# Binder design against a CHAD domain-containing protein

The target is a CHAD domain-containing protein: MSEMSAGTALRQLHQAQAGLKKARHALRMVRGNPDKAPSVLKIGWESLVQCHRLVGAIPLAAADDAVMTKQLAVQRYATALLVRLRRVARNDFTGTDDDDAGDDDES

The starting minibinder: SKKTYARSKKEIYALLQKIQKEYVDNEDLSKEEIREIAFAKLEKQIKEENEDEEDEKEELKKLKELRKKAKENFQVNLDYMREFKKLEKEQ

Structure prediction before any mutation:
Amino acid sequence: MSEMSAGTALRQLHQAQAGLKKARHALRMVRGNPDKAPSVLKIGWESLVQCHRLVGAIPLAAADDAVMTKQLAVQRYATALLVRLRRVARNDFTGTDDDDAGDDDES
Amino acid sequence: SKKTYARSKKEIYALLQKIQKEYVDNEDLSKEEIREIAFAKLEKQIKEENEDEEDEKEELKKLKELRKKAKENFQVNLDYMREFKKLEKEQ
Repeated sequence: MSEMSAGTALRQLHQAQAGLKKARHALRMVRGNPDKAPSVLKIGWESLVQCHRLVGAIPLAAADDAVMTKQLAVQRYATALLVRLRRVARNDFTGTDDDDAGDDDES
Repeated sequence: SKKTYARSKKEIYALLQKIQKEYVDNEDLSKEEIREIAFAKLEKQIKEENEDEEDEKEELKKLKELRKKAKENFQVNLDYMREFKKLEKEQ
């Protein structure tokens, strides 16, 4: 029975990251084109579902030091994009990629 | 058992995997609980197996670094799952 190697886990994390970059590109486009929001939500949702599936498939045995480091980076990136995508779902297009932290509610 | 060198981070990780496999079939334990049990058991083993105080300190440092990273990954995954659920509801 085949076990997932750390190398395979890293390849899946790179695949997840590539999908997240596609979602980020789509999010940039909605700011100038609010009519694009439905397609951006679809692309973003599909990319985040794929990321969830790929990361969730990594077993404890494959999660060595390098895999854990990359997984952390990918999941932090995915979480930031989730927040951005939720704002699009709420029709909130006010932030930029670099200023998402600046859009935080200071309450 | 007596050792003459401090084991590498890779070797420490392999020992953690071995201990975790003892618990993978326990339906009452989550992945995180299994991992924490393995960290606690290996910490005890390191203290018992090392006669050289510097080797013990080095191995415990490596274990602590792995434990910190695993805990951070768990927290980030929890945050991700929370946000993922929120978005799913909004779809």

All complexes here are computed models, so every structure and binding outcome is a prediction rather than a measurement.

Candidate 1. Problem: Does N77Q with F84G improve predicted binding, or is the pair a liability? Solution: It's a severe liability. Binder Phe84, on helix 3, rests against target Trp45, Val49, His52 and Leu82, whereas binder Asn77 only grazes target Gln75. The candidate cannot be placed reliably on the target, probably because glycine leaves that largely nonpolar patch uncovered, though N77Q may contribute.

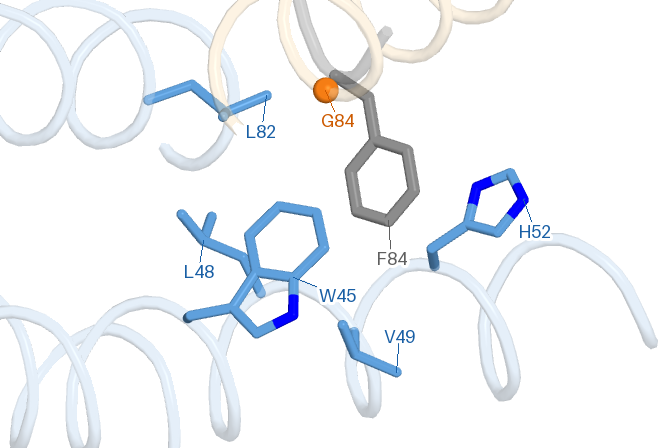
F84G near target Trp45, Val49, His52 and Leu82, with the old side chain gray, the new residue orange and target residues blue. Each close-up shows one of several predicted models, with close polar atoms joined by dashes; only those that persist from model to model count as bonds in the text.

Candidate 2. Problem: Is binding lost with K9N, Y80R and F84Y? Solution: Yes, predicted binding declines sharply. Beforehand, binder Lys9 forms a salt bridge with target Asp65, while binder Tyr80 lies against target His52, Ala78 and Leu82 and hydrogen-bonds to the Leu48 backbone. No dependable complex emerges afterward. The missing charge pair, or added polarity at binder positions 80 and 84, could be responsible.

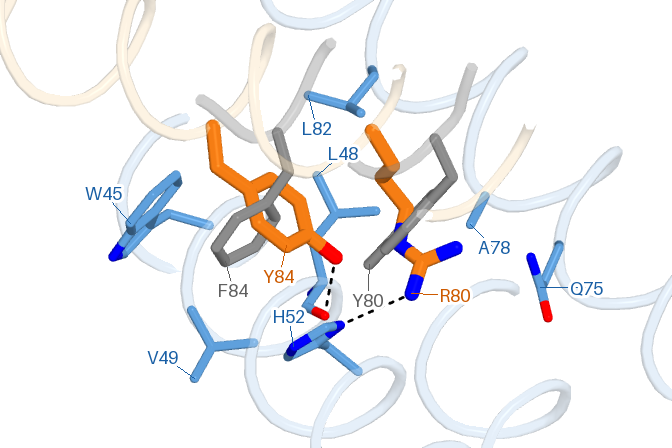
Y80R and F84Y beside target Trp45, Leu48, His52 and Leu82.

Candidate 3. Problem: Do Q20L and L66F render the binder less effective at binding the target? Solution: No; it is predicted to be about equally effective. Binder Leu20 meets target Leu60 as glutamine does, and the bulkier binder Phe66 turns a glancing contact into packing against target Asp64, Asp65 and Met68. Losses at binder Lys9 and Tyr13 may offset that gain. Neither replacement is kept.

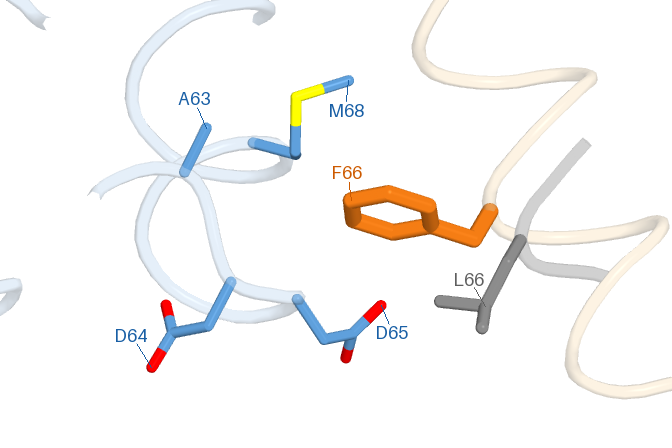
L66F beside target Asp64, Asp65 and Met68.

Candidate 4. Problem: Which better describes the F84G variant: a stronger binder than the best design so far, or a weaker one? Solution: A much weaker one, by prediction. Removing this side chain alone leaves no convincing bound arrangement. The ring's contacts with target Trp45, Val49, His52 and Leu82 appear to anchor the binder, and flexible glycine may also loosen helix 3.

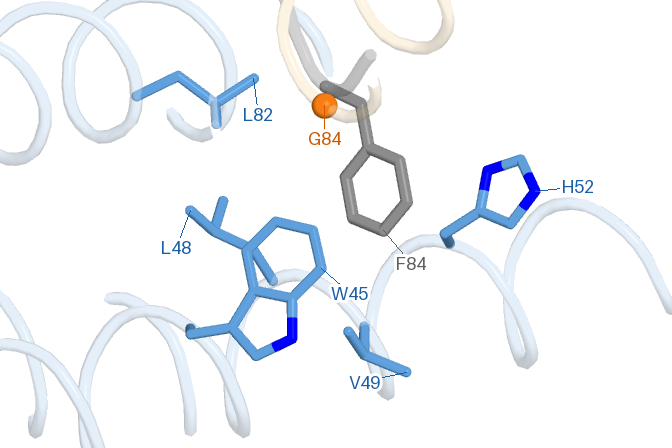
F84G facing target Trp45, Val49, His52 and Leu82.

Candidate 5. Problem: For the Y80V variant, in which direction, if any, does binding change? Solution: Downward: predicted binding deteriorates. Valine cannot supply tyrosine's hydrogen bond to the target Leu48 backbone, has less reach toward target His52, Ala78 and Leu82, and suits helices only modestly. Any of these could matter, but the candidate's placement is too uncertain to tell.

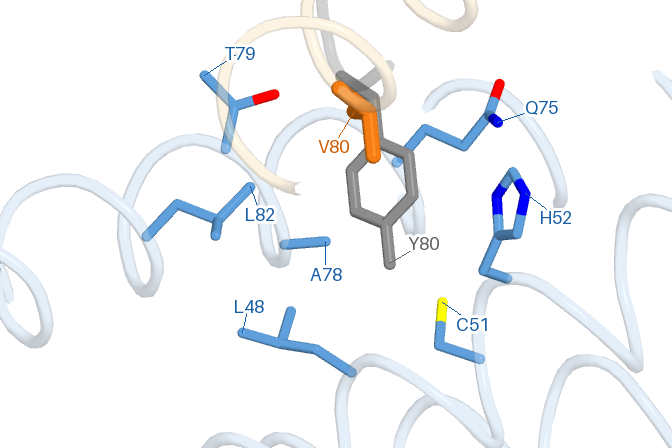
Y80V near target Leu48, His52, Ala78 and Leu82.

Candidate 6. Problem: Do Y13I and E90N improve binding, or are they a liability? Solution: They're a predicted liability. Binder Tyr13, on helix 1, hydrogen-bonds to the backbone of target Leu60, Ala63 and Asp64, and binder Glu90 pairs with target Arg86 and Arg90. The new contacts are unresolved, but isoleucine lacks the hydroxyl and asparagine the charge, so both ends of the interface may suffer.

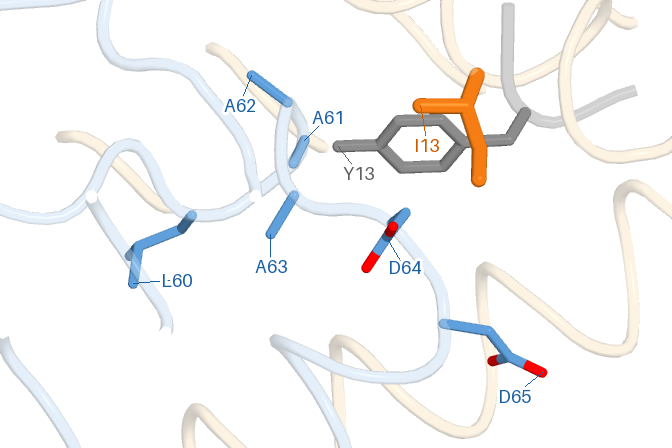
Y13I beside target Leu60, Ala63 and Asp64.

Candidate 7. Problem: Is binding lost with Q17M and L87K? Solution: Yes, computed binding falls steeply. Binder Gln17 hydrogen-bonds to the target Ala61 backbone, and binder Leu87 nestles among target Trp45, Leu82, Leu85 and Arg86. The candidate finds no reliable fit. Lysine would bring positive charge to a greasy patch beside an arginine, although losing the glutamine's bond may also count.

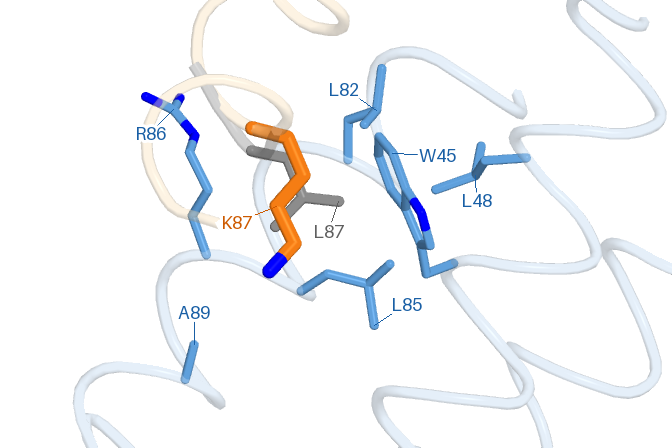
L87K among target Trp45, Leu82, Leu85 and Arg86.

Candidate 8. Problem: Do E83Q and F84E make the binder less effective? Solution: Yes, far less effective in the prediction. E83Q removes the charge that pairs with target Arg86, and F84E offers a carboxylate to the patch the ring covers. Burying that charge is plausibly costly, but there is no trustworthy complex to inspect, and the two effects cannot be separated.

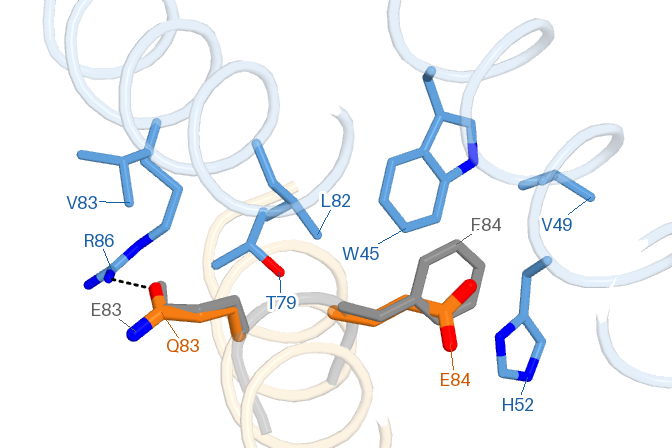
F84E and E83Q near target Trp45, His52, Leu82 and Arg86.

Candidate 9. Problem: Is the variant with E72K, Y80N and L87Y a stronger binder than the best design so far, or a weaker one? Solution: A stronger predicted binder. Binder Tyr87 keeps leucine's target partners, Trp45, Leu82, Leu85 and Arg86, perhaps covering them more fully. Binder Asn80 trades tyrosine's contacts for a hydrogen bond to target Thr79. Binder Lys72 still leans on target Leu72, but faces target Arg76 with a like charge in place of a salt bridge. Elsewhere, binder Lys31 and Ile34 gain contacts with target Ile58 and Leu60. No single replacement can be credited, and all three carry forward.

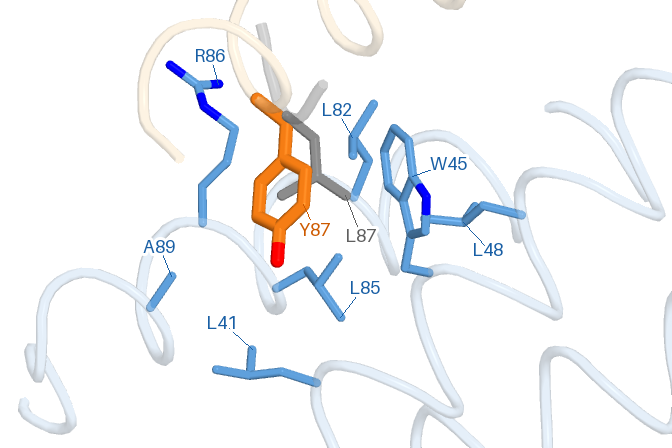
L87Y among target Trp45, Leu82, Leu85 and Arg86.

Candidate 10. Problem: For the F39Y variant, what is the direction of any change in binding? Solution: Upward: predicted binding improves. Binder position 39, on helix 2, makes no lasting target contact with either side chain, so contacts do not explain the gain. F39Y is kept.

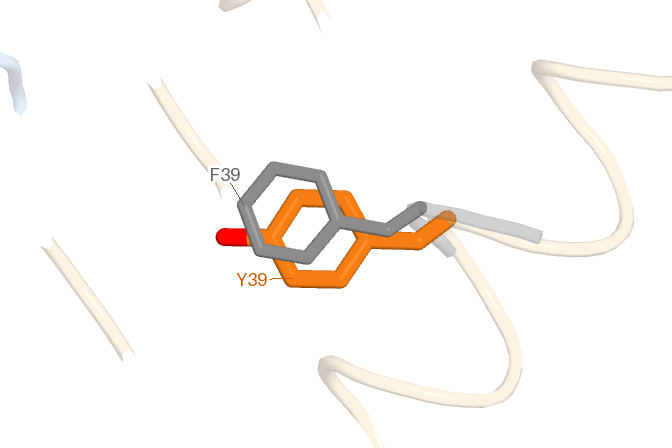
F39Y, with no target residue near enough to draw.

Candidate 11. Problem: Do R35Y, E83S and E88I improve binding, or are they a liability? Solution: They're a major liability in the model. In the best design so far, binder Arg35 touches target Leu60, binder Glu83 pairs with target Arg86, and binder Glu88 lies against target Trp45. The candidate has no clear docking position. Losing the salt bridge is one possible cause among the three changes.

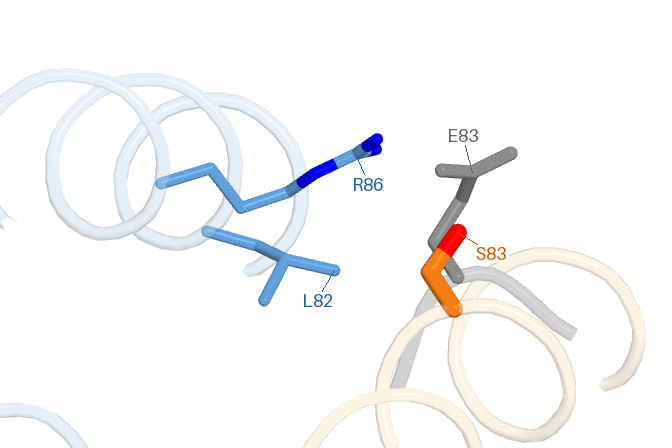
E83S beside target Leu82 and Arg86.

Candidate 12. Problem: Is binding lost with Q17L and Q75D? Solution: No, predicted binding is gained. Binder Leu17 gives up glutamine's contacts with target Ala61, and binder position 75 has no regular partner before or after. Helix 1 seems to resettle: binder Lys10 gains a salt bridge to target Glu3 and contact with target Leu60, while binder Tyr13 exchanges backbone hydrogen bonds for packing against target Ala62. The benefit may therefore be indirect. Both replacements carry forward.

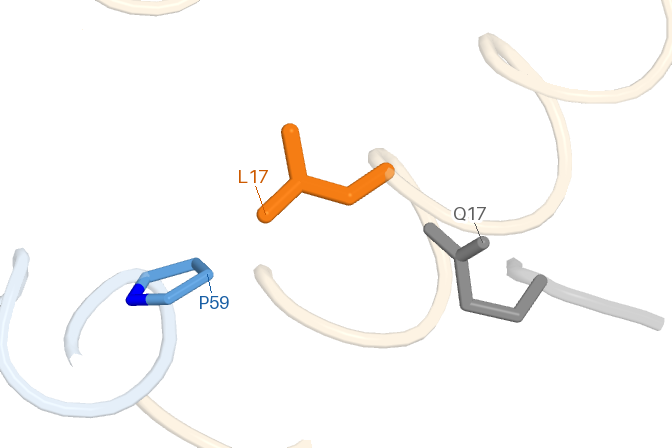
Q17L near target Pro59, with the old binder laid onto the new pose.

Candidate 13. Problem: Do K10E, A70E and K72R render the binder less effective? Solution: Yes, it is expected to be much less effective. K10E reverses the charge that pairs with target Glu3, suggesting repulsion. However, binder Ala70 skims target Met68 and binder Lys72 sits by target Leu72 and Arg76, so larger residues there might also interfere. The modelled complex is too uncertain to decide.

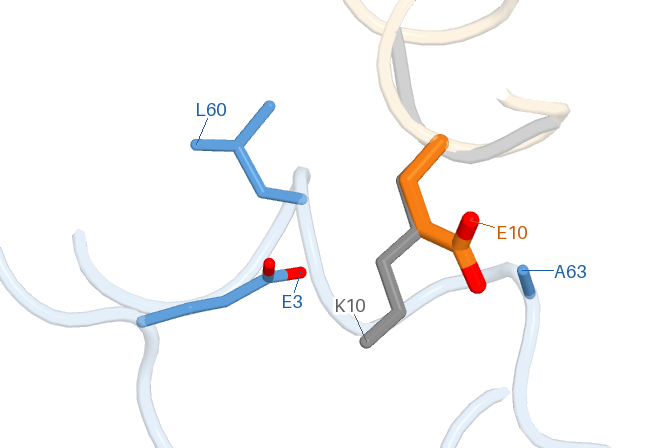
K10E near target Glu3, Leu60 and Ala63, with the variant laid onto the earlier design's pose.

Candidate 14. Problem: Which better describes the variant with N73E, V76S and F84Y: a stronger binder or a weaker one? Solution: A far weaker one, as computed. Binder Asn73 hydrogen-bonds to the target Met68 backbone, and binder Val76 fits against target Leu72, Gln75 and Arg76. No settled complex survives the changes. Glutamate cannot donate that bond, serine offers less nonpolar surface, and tyrosine's hydroxyl may crowd the patch around target Trp45; each could contribute.

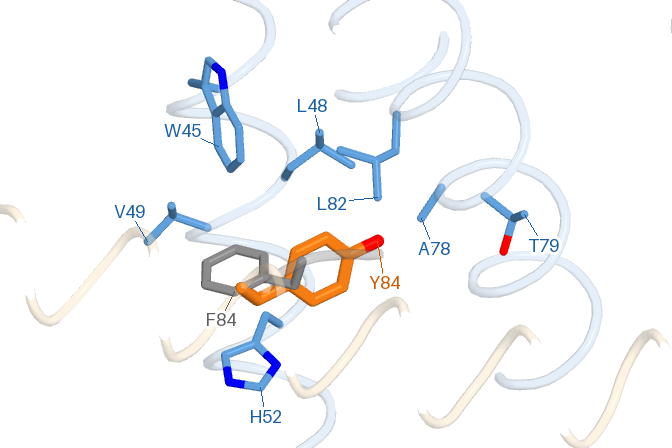
F84Y facing target Trp45, Val49, His52 and Leu82.

Candidate 15. Problem: With N73L and E83M, which way does binding move, if at all? Solution: Downward: modelled binding deteriorates. Binder Leu73 contacts target Gln71 and Leu72 but loses the hydrogen bond to target Met68. Binder Met83 stays against target Leu82 and Val83 but loses the salt bridge to target Arg86. Nonpolar contact apparently fails to repay these polar interactions.

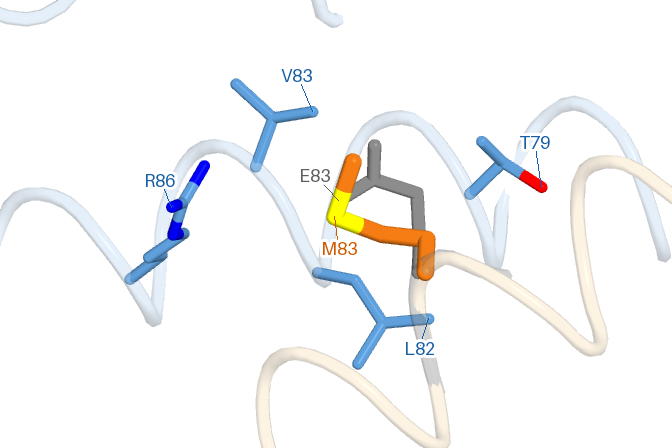
E83M near target Thr79, Leu82, Val83 and Arg86.

Candidate 16. Problem: Do K69T and Y87S improve binding, or are they a liability? Solution: Neither; the predicted effect is about neutral. Binder Thr69 loses lysine's salt bridge to target Asp65. Binder Ser87 covers less than tyrosine, yet still touches target Trp45 and Arg86 and adds a hydrogen bond to the Leu82 backbone. That bond and new packing by binder Glu90 and Gln91 may compensate. The pair is not kept.

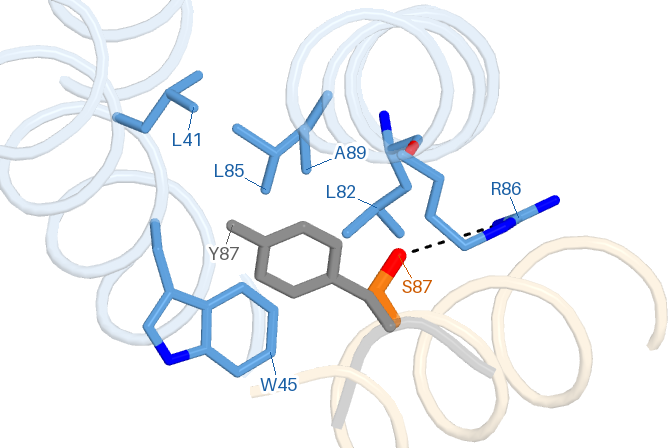
Y87S among target Trp45, Leu82, Leu85 and Arg86.

Candidate 17. Problem: Is binding lost with L17M, D55E and F84E? Solution: Yes, predicted binding declines greatly. Binder positions 17 and 55 have no persistent target contacts either way. Binder Glu84 still meets target Trp45, His52 and Leu82, even hydrogen-bonding to the histidine, but no longer reaches target Val49. Binder Lys10, Tyr13 and Lys69 also lose contacts. Charge in the nonpolar patch is the likeliest cause, though F84E is not tested alone.

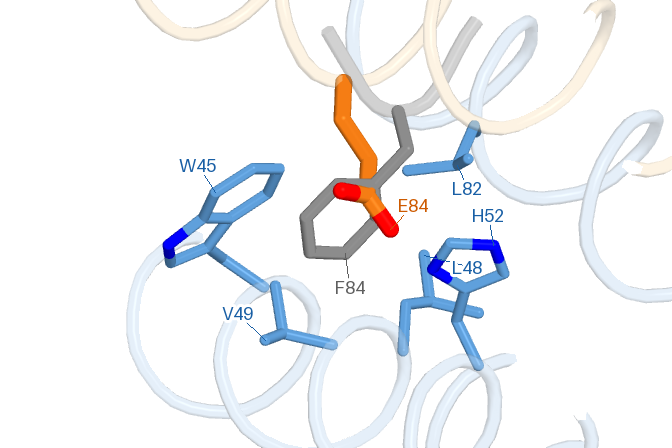
F84E facing target Trp45, Val49, His52 and Leu82.

The best design overall is candidate 12, which carries Q17L, F39Y, E72K, Q75D, Y80N and L87Y and is predicted to bind far better than the start, with a confidently modelled interface.

Its sequence: SKKTYARSKKEIYALLLKIQKEYVDNEDLSKEEIREIAYAKLEKQIKEENEDEEDEKEELKKLKELRKKAKKNFDVNLDNMREFKKYEKEQ

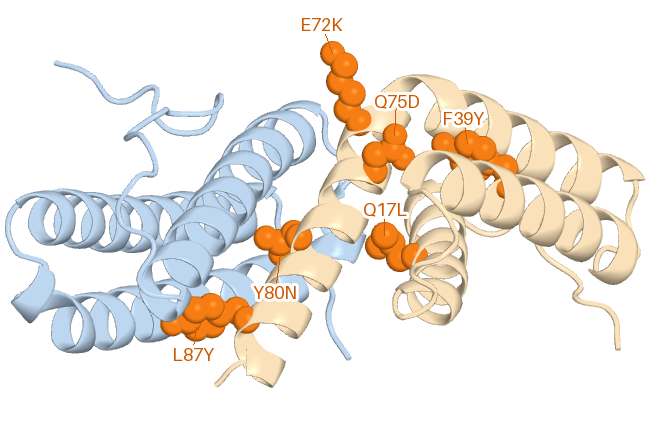
The whole final complex, with the target pale blue, the binder pale orange and side chains that differ from the start as orange spheres.

The predictions favor a binder whose helix 3 carries most of the interface, with Phe84 against target Trp45, Val49, His52 and Leu82. Avoid glycine there; glutamate and tyrosine are also suspect, though tried only in combinations. Binder position 87 is more forgiving: leucine, tyrosine and serine all appear in designs that hold up, while lysine appears only in a much poorer one. Binder Val76 supplies compact nonpolar contact, and position 80 accommodates tyrosine or asparagine, both hydrogen-bonding to the target, whereas valine falls short.

Around this core, the predictions favor keeping polar partners: binder Glu83 and Glu90 for target Arg86, with Glu90 also reaching target Arg90; binder Asn73 for the target Met68 backbone; and binder Lys10 for target Glu3. Every candidate that replaces one of these fares worse, although always with other changes present. Salt bridges from binder positions 69 and 72 seem more dispensable. Away from the interface, the predictions favor tyrosine at binder position 39, for reasons the contacts do not reveal.